# Fitting a minibinder to ribosomal RNA small subunit methyltransferase A

The surface covered by this binder was made of several helices and their neighboring loops, with nonpolar alanine, leucine and phenylalanine side chains lying among positively charged arginines and a lysine. It belonged to ribosomal RNA small subunit methyltransferase A from unclassified Elusimicrobiota. The 63-residue minibinder and its variants were never made or assayed, so all structures and binding effects are predictions.

Target sequence: MPKYSQVFLADKGICARIAAGLEGAAFDTLVEIGPGGGALTEHLFPVYGKRMKAVEIDPVLLPALRGRFPGLEIINADFLQADLSAAAGPGRAAFIGNLPYECSTAILDRTLFYDGLEIAVFMFQKEVARRITAAPGDSDYGALSLLTAARASAELLLDVGAGSFKPVPAVDSSVLVFRPRRFFAERASEDAFRALVKKAFSHRRKTLVNSLALCGVPKAAASAAVERLGLKQTARAQELPLQAYADLAVDLALR

Starting binder sequence: SIYYFMAFLDKKERKEFLKLVKDHPEEHEKFLKDNAGKYDPKDPDFDLQLYGAAFQYLQKKYG

Co-folded model of the target and the binder:
């Protein structure tokens, strides 16, 4: 067993429900990330045919996948390093996958930055899905919540119990549907926002002002920016919604 | 993961980060090991905090 966890979804009814998350979307190419043993693939390939490709990092799985799904284009690559334009082709792309838990957030971020994205349907560990969908004030709200919200809506499709997998994993999973919803018009503005969010969440137990100060923002500048935005000096990073971080990034850039 | 952390860096910072890690790989790994206990592994931003601290440390020492 290679270092990538191989937990295969065994329940065909759940696989069908996950695949149905793509219904209603109009796209030119479907990319399955990490088909594994092909549990989702068997619900996708009959529908999408030559419009579908798969990206699989583990070469051990390729012979069986090719035997089960003749004609499916399988790219043996690490999705985090693959050329997404080459994999997804021209036009609008859909992405679907039961993501390996150790890379799931990185795969999500890369997918959300792909300009051709039409829809993504991804399974995560339940706690990761909670971080993605958390609201300001929730204990799970953090940098991942904000980075996701800046690029996409995220909607719970279904929860999947650990007993639906083989072997049985330690935790439950959740399937989310992502649709592009771009908050920032300019990449430079989004880069500034991302840099600010990194600093804000570096010291979660401190006030926002103090966390920024520990990350190189002069304390007087941070304090003044927070005041100009009408926020309390005691505000904490997890209390601010997306718009507040966007406004704060602009304010700090003017100084 | 390191890839996720790099998503928070601009192009200049990513280049600097990769160079520092390449130039000081054993010290980077030692920092991660020695300092992981300073952060709550249940914090949704644990990786951001730990890798961020490591980058800041290497920048200060070698930057």
């Amino acid at each position: 067993m290679p270092k990538y966890s191989q937990v295969f979804l065994a329940d065909k009814g759940i696989c069908a429900r996950i695949a149905a998350g793509l219904e209603g979307a109009a796209f030119d190419t479907l990319v399955e990330i990490g088909p594994g043993g092909g549990a989702l693939t068997e619900h996708l390939f009959p529908v999408y045919g030559k419009r579908m490709k798969a990206v699989e990092i583990d070469p051990v799985l390729l012979p069986a996948l090719r035997g089960r799904f003749p004609g499916l284009e399988i790219i043996n690559a690490d999705f985090l390093q693959a050329d997404l334009s080459a994999a997804a082709g021209p036009g609008r792309a859909a992405f679907i996958g039961n993501l390996p838990y150790e890379c799931s957030t990185a795969i999500l971020d890369r997918t959300l930055f792909y300009d051709g994205l039409e829809i993504a349907v991804f399974m995560f560990q339940k706690e990761v899905a909670r971080r993605i969908t958390a609201a300001p004030g929730d204990s799970d709200y953090g940098a991942l919540s904000l980075l996701t919200a800046a690029r996409a809506s995220a909607e719970l499709l279904l929860d999947v119990g650990a007993g639906s997998f083989k072997p049985v994993p330690a935790v439950d999973s959740s399937v989310l549907v992502f649709r592009p919803r771009r908050f920032f018009a300019e990449r430079a503005s989004e880069d500034a926002f991302r840099a600010l969010v990194k600093k804000a969440f570096s010291h979660r137990r401190k006030t926002l002002v103090n966390s920024l100060a520990l990350c190189g923002v002069p304390k007087a500048a941070a304090s003044a920016a927070v005041e100009r935005l009408g926020l309390k000096q005691t505000a904490r990073a997890q209390e601010l919604p997306l718009q507040a971080y966007a406004d704060l990034a602009v304010d700090l850039a003017l100084r | 993961s390191i890839y996720y952390f790099m998503a928070f860096l601009d192009k200049k910072e990513r280049k600097e980060f990769l160079k520092l890690v390449k130039d000081h790989p054993e010290e980077h790994e030692k920092f991660l090991k020695d300092n992981a206990g300073k952060y709550d592994p249940k914090d949704p931003d644990f990786d951001l905090q730990l890798y961020g601290a490591a980058f800041q440390y290497l920048q200060k020492k070698y930057g």

Each round introduced a mutation into the running best, initially the starting binder, and compared the two.

## Round 1: Q49Y

Replacing binder Gln49 with tyrosine ranked lower, and the mutation was dropped. From helix 4, the glutamine had hydrogen-bonded to the backbone of target Phe201 and rested against target Ser202. The variant could not be placed reliably, perhaps because a rigid ring could not reproduce the bond made by a flexible amide.

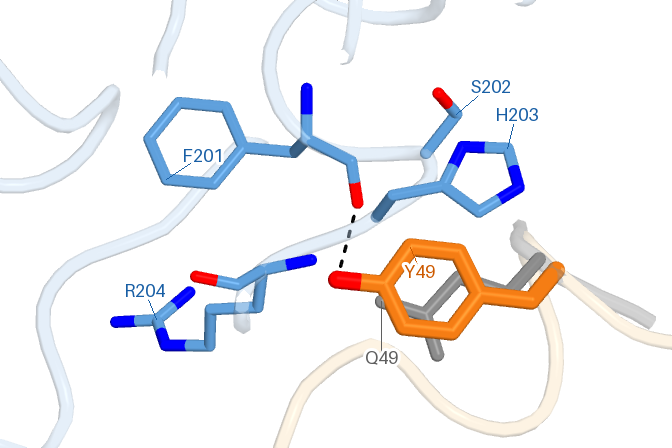
Q49Y near target Phe201, Ser202 and Arg204, with the old side chain in gray, the new one in orange and target residues in blue. Each close-up shows one of several predicted models, with close polar atoms joined by dashes; the text goes by what most predictions agree on, which may be fewer bonds.

## Round 2: Q56E

Glutamate in place of binder Gln56 ranked about the same and was not kept. This helix 4 glutamine had only grazed target Leu214, and glutamate found no lasting partner. Binder Asp45 also lost its contact with target Gly142. The added charge apparently mattered little at this edge of the interface.

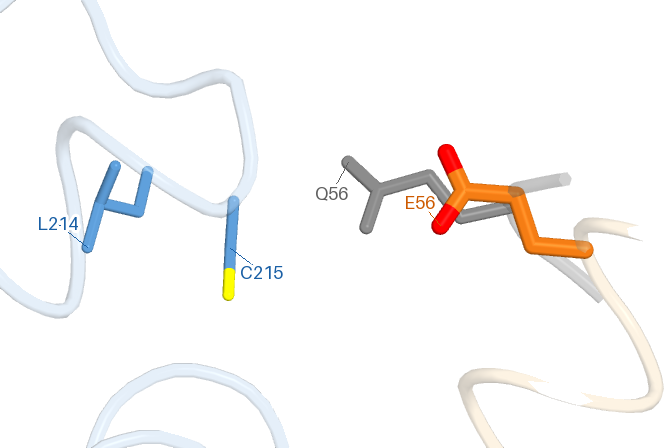
Q56E beside target Leu214 and Cys215.

## Round 3: D43Y

Changing Asp43, in a binder loop, to tyrosine was expected to hurt, so aspartate stayed. It had lain against target Arg204, whereas the variant's position on the target was uncertain. Removing a negative charge beside the arginine may have cost a favorable attraction.

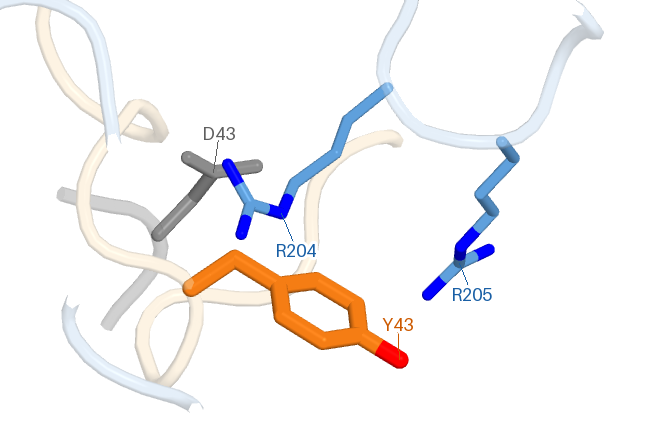
D43Y with target Arg204 and Arg205.

## Round 4: Q49I

Isoleucine at binder position 49 ranked lower than the running best. No dependable arrangement of the complex emerged. Branched and nonpolar, this side chain had no means of replacing glutamine's hydrogen bond to the backbone of target Phe201, which probably contributed.

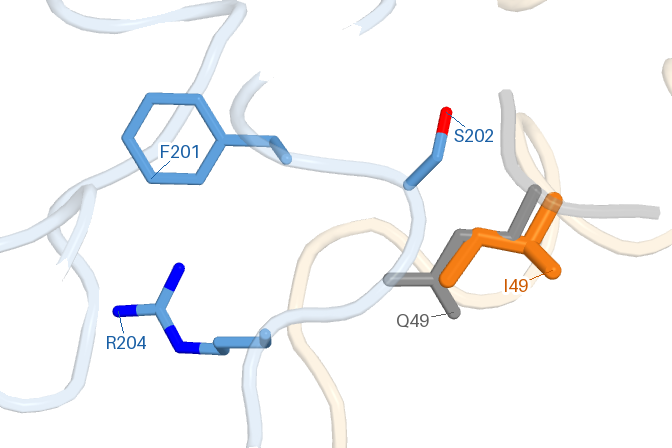
Q49I alongside target Phe201, Ser202 and Arg204.

## Round 5: Q49M

The mutation of binder Gln49 to methionine was expected to hurt and was discarded. Methionine resembles glutamine in reach and flexibility, yet the binding geometry became doubtful. Together with tyrosine and isoleucine, it suggested that the target backbone here called for the amide and that filling the space was insufficient.

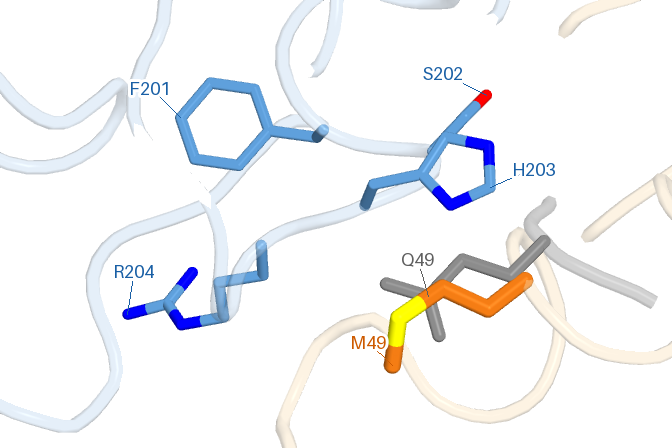
Q49M by the target stretch from Phe201 to Arg204.

## Round 6: L9Y

Exchanging binder Leu9 for tyrosine left the ranking essentially level, and leucine was retained. This loop residue had brushed target Lys198, and the larger ring lay more fully against it. Binder Tyr3 gained contact with target Glu102, while binder Tyr4 reached target Arg131 but lost its hydrogen bond to the backbone of target Leu144. The gains and the loss may have canceled.

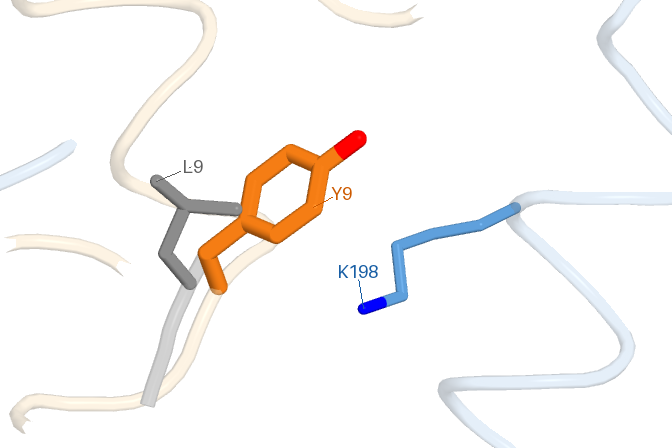
L9Y beside target Lys198, with the old binder superimposed on the new pose.

## Round 7: Q56F

With phenylalanine replacing binder Gln56, the design ranked lower and was set aside. The prediction no longer settled on a clear placement, which losing glutamine's faint contact with target Leu214 hardly explained. Since glutamate had been tolerated, the ring's bulk or nonpolar character may have been responsible.

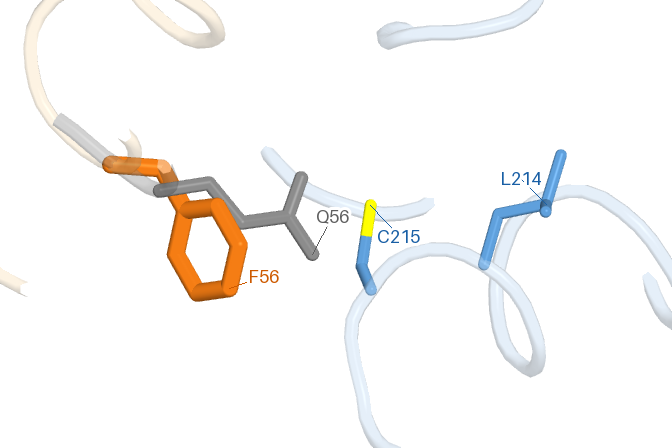
Q56F near target Leu214 and Cys215.

## Round 8: D45Y

Tyrosine at binder position 45 was expected to hurt, leaving the running best unchanged. The loop's aspartate had nestled against target Gly142, Ala143 and Phe201, hydrogen-bonded to the Ala143 backbone and formed a salt bridge with target Arg204. The variant lacked a trustworthy fit, plausibly because a large neutral ring could not do the work of a compact carboxylate.

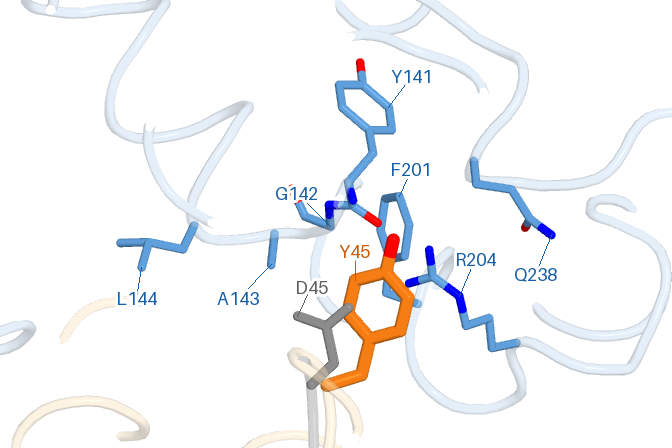
D45Y overlaid on the earlier design's pose, among target Gly142, Ala143, Phe201 and Arg204.

## Round 9: P44V

Substituting valine for binder Pro44 ranked lower, so proline remained. It had sat against target Arg131, Asp140 and Arg204, with its backbone hydrogen-bonded to Arg131. How the variant would dock was unclear. Proline restricts backbone motion and may have held this loop, including the flanking aspartates, in a suitable shape.

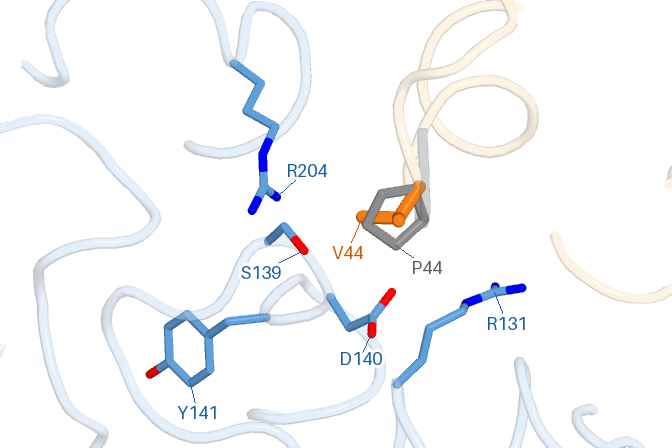
P44V with target Arg131, Asp140 and Arg204.

## Round 10: Y4S

Serine in place of binder Tyr4 ranked higher, and the variant became the running best. On helix 1, tyrosine had leaned on target Leu144 and hydrogen-bonded to its backbone, whereas serine bonded to target Thr105. Binder Tyr3 gained contact with target Glu102, and binder Glu13 formed a salt bridge with target Lys198, which binder Phe8 ceased to touch. The smaller side chain may have let the helix settle more comfortably while still supplying a hydroxyl group.

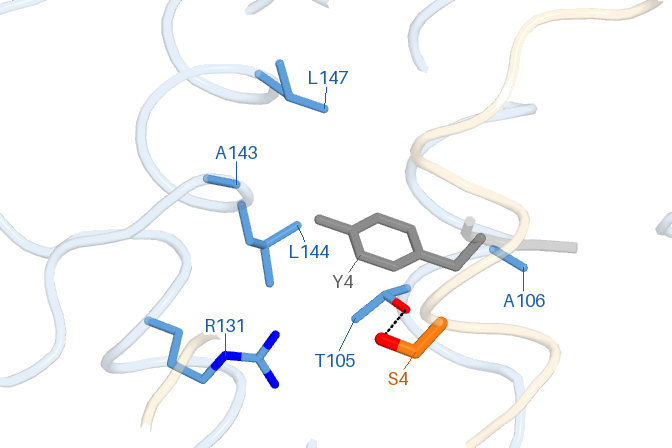
Y4S amid target Thr105, Arg131, Leu144 and Leu147.

## Round 11: F8W

Changing binder Phe8 to tryptophan in the Y4S design ranked far lower, and the mutation was rejected. From helix 1, phenylalanine had covered the nonpolar side chains of target Ala143 and Leu147. The variant could not be positioned with any certainty, suggesting that this patch lacked room for the larger ring system.

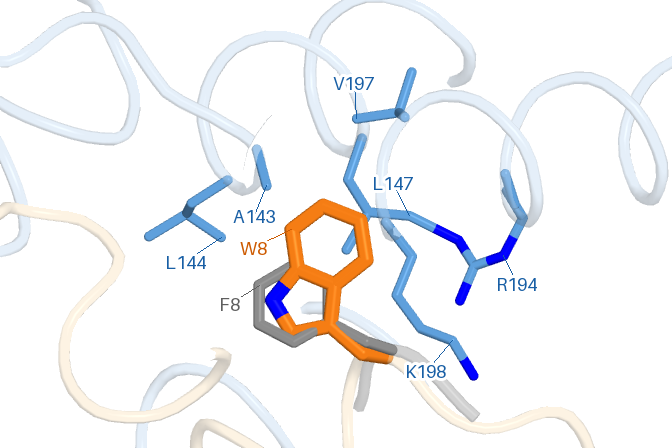
F8W near target Ala143, Leu147, Arg194 and Lys198.

## Round 12: D45V

Valine at binder position 45 was expected to hurt greatly and was not adopted. The modelled complex was unreliable. Although close to aspartate in size, the valine side chain could form neither the hydrogen bond to the backbone of target Ala143 nor the salt bridge with target Arg204. Bulk alone therefore seemed unlikely to explain this position's sensitivity.

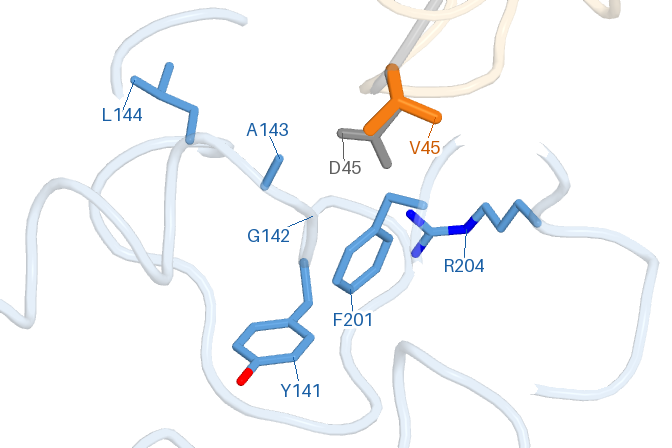
D45V superimposed on the earlier design's pose, beside target Gly142, Ala143, Phe201 and Arg204.

## Round 13: S1N

The mutation of binder Ser1 to asparagine ranked higher and joined Y4S in the running best. In the preceding design, this terminal serine had hydrogen-bonded to the backbone of target Glu102, a residue that asparagine only skimmed. The contacts did not explain the gain.

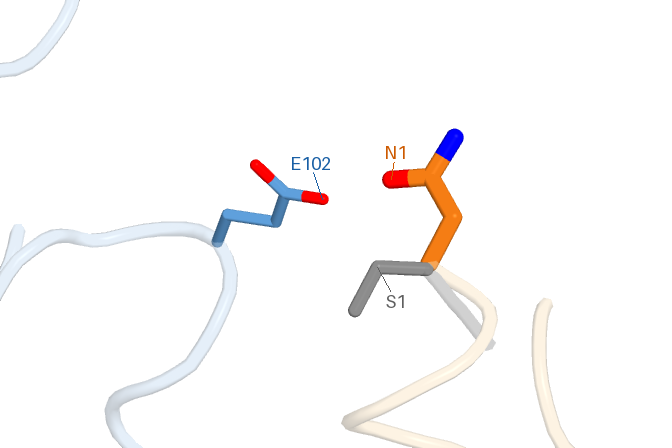
S1N next to target Glu102.

## Round 14: D45K

Lysine replacing binder Asp45 ranked far lower, so the running best stood. Aspartate had engaged target Ala143, Phe201 and Arg204, but the variant had no well-defined placement. A long, positive side chain would probably be repelled by the arginine. Like tyrosine and valine, it also removed the carboxylate, the likeliest common cause.

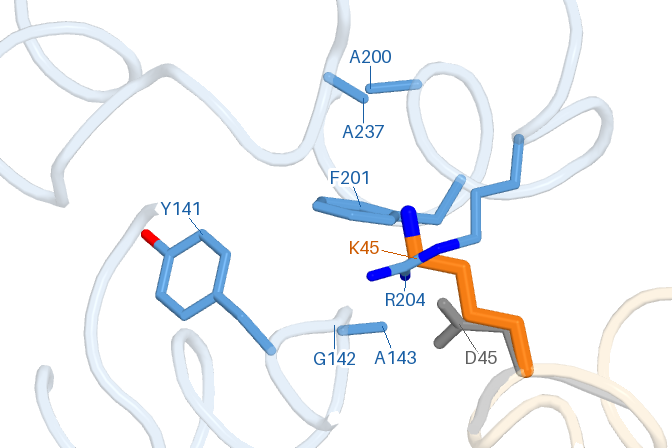
D45K laid over the earlier design's pose, with target Ala143, Phe201 and Arg204.

## Round 15: A7I

Isoleucine in place of binder Ala7 was expected to help greatly and was carried forward. On helix 1, alanine had contacted target Ala106 and Asp109, with a backbone hydrogen bond to target Arg194. Isoleucine preserved these interactions and also reached target Thr105 and Leu147, probably filling nonpolar space that a methyl group had left open. Meanwhile, binder Gln49 shifted its hydrogen bond along the target backbone from Phe201 to Arg204.

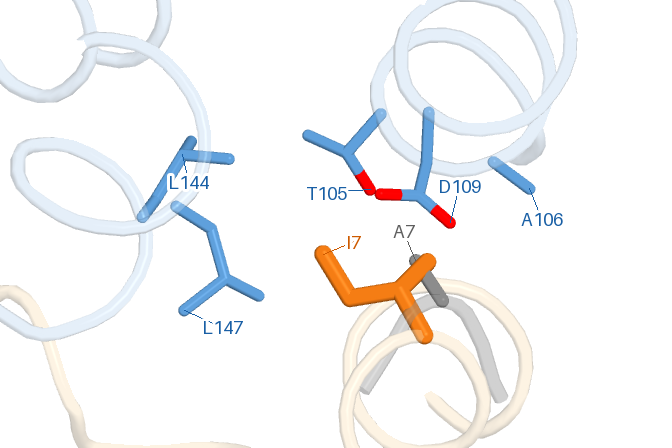
A7I among target Thr105, Ala106, Asp109 and Leu147.

## The design with S1N, Y4S and A7I

The overall best combined S1N, Y4S and A7I and ranked far higher than the starting binder. Its interface was predicted with confidence, and binder Asn1 now hydrogen-bonded to the backbone of target Glu102.

Final binder sequence: NIYSFMIFLDKKERKEFLKLVKDHPEEHEKFLKDNAGKYDPKDPDFDLQLYGAAFQYLQKKYG

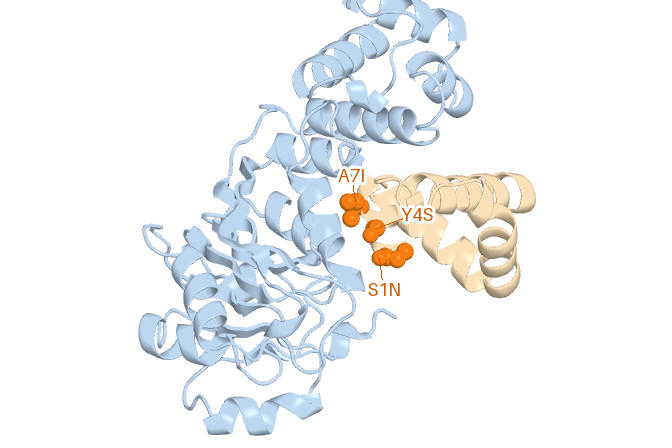
The final complex, with the target in pale blue, the binder in pale orange and the side chains changed by S1N, Y4S and A7I as orange spheres.

## What the predictions favored

Along binder helix 1, the predictions favored closely matched sizes: a small polar serine at position 4 facing target Thr105, a branched nonpolar isoleucine at 7 reaching target Leu147, and phenylalanine at 8 over target Ala143 and Leu147. Asparagine was preferred to serine at binder position 1, for unclear reasons. Binder Tyr3 and Leu48 added packing and binder Glu13 a salt bridge, although none was varied.

Around target Arg204, the predictions favored the binder's acidic loop of Asp43, Pro44 and Asp45, together with the amide of binder Gln49 for bonding to the target backbone. Binder positions 9 and 56 offered no gain with the residues tried. The binder changes to avoid were removing either loop carboxylate, especially that of Asp45, replacing Pro44, trading Gln49 for a nonpolar or aromatic side chain, and introducing tryptophan at 8 or phenylalanine at 56.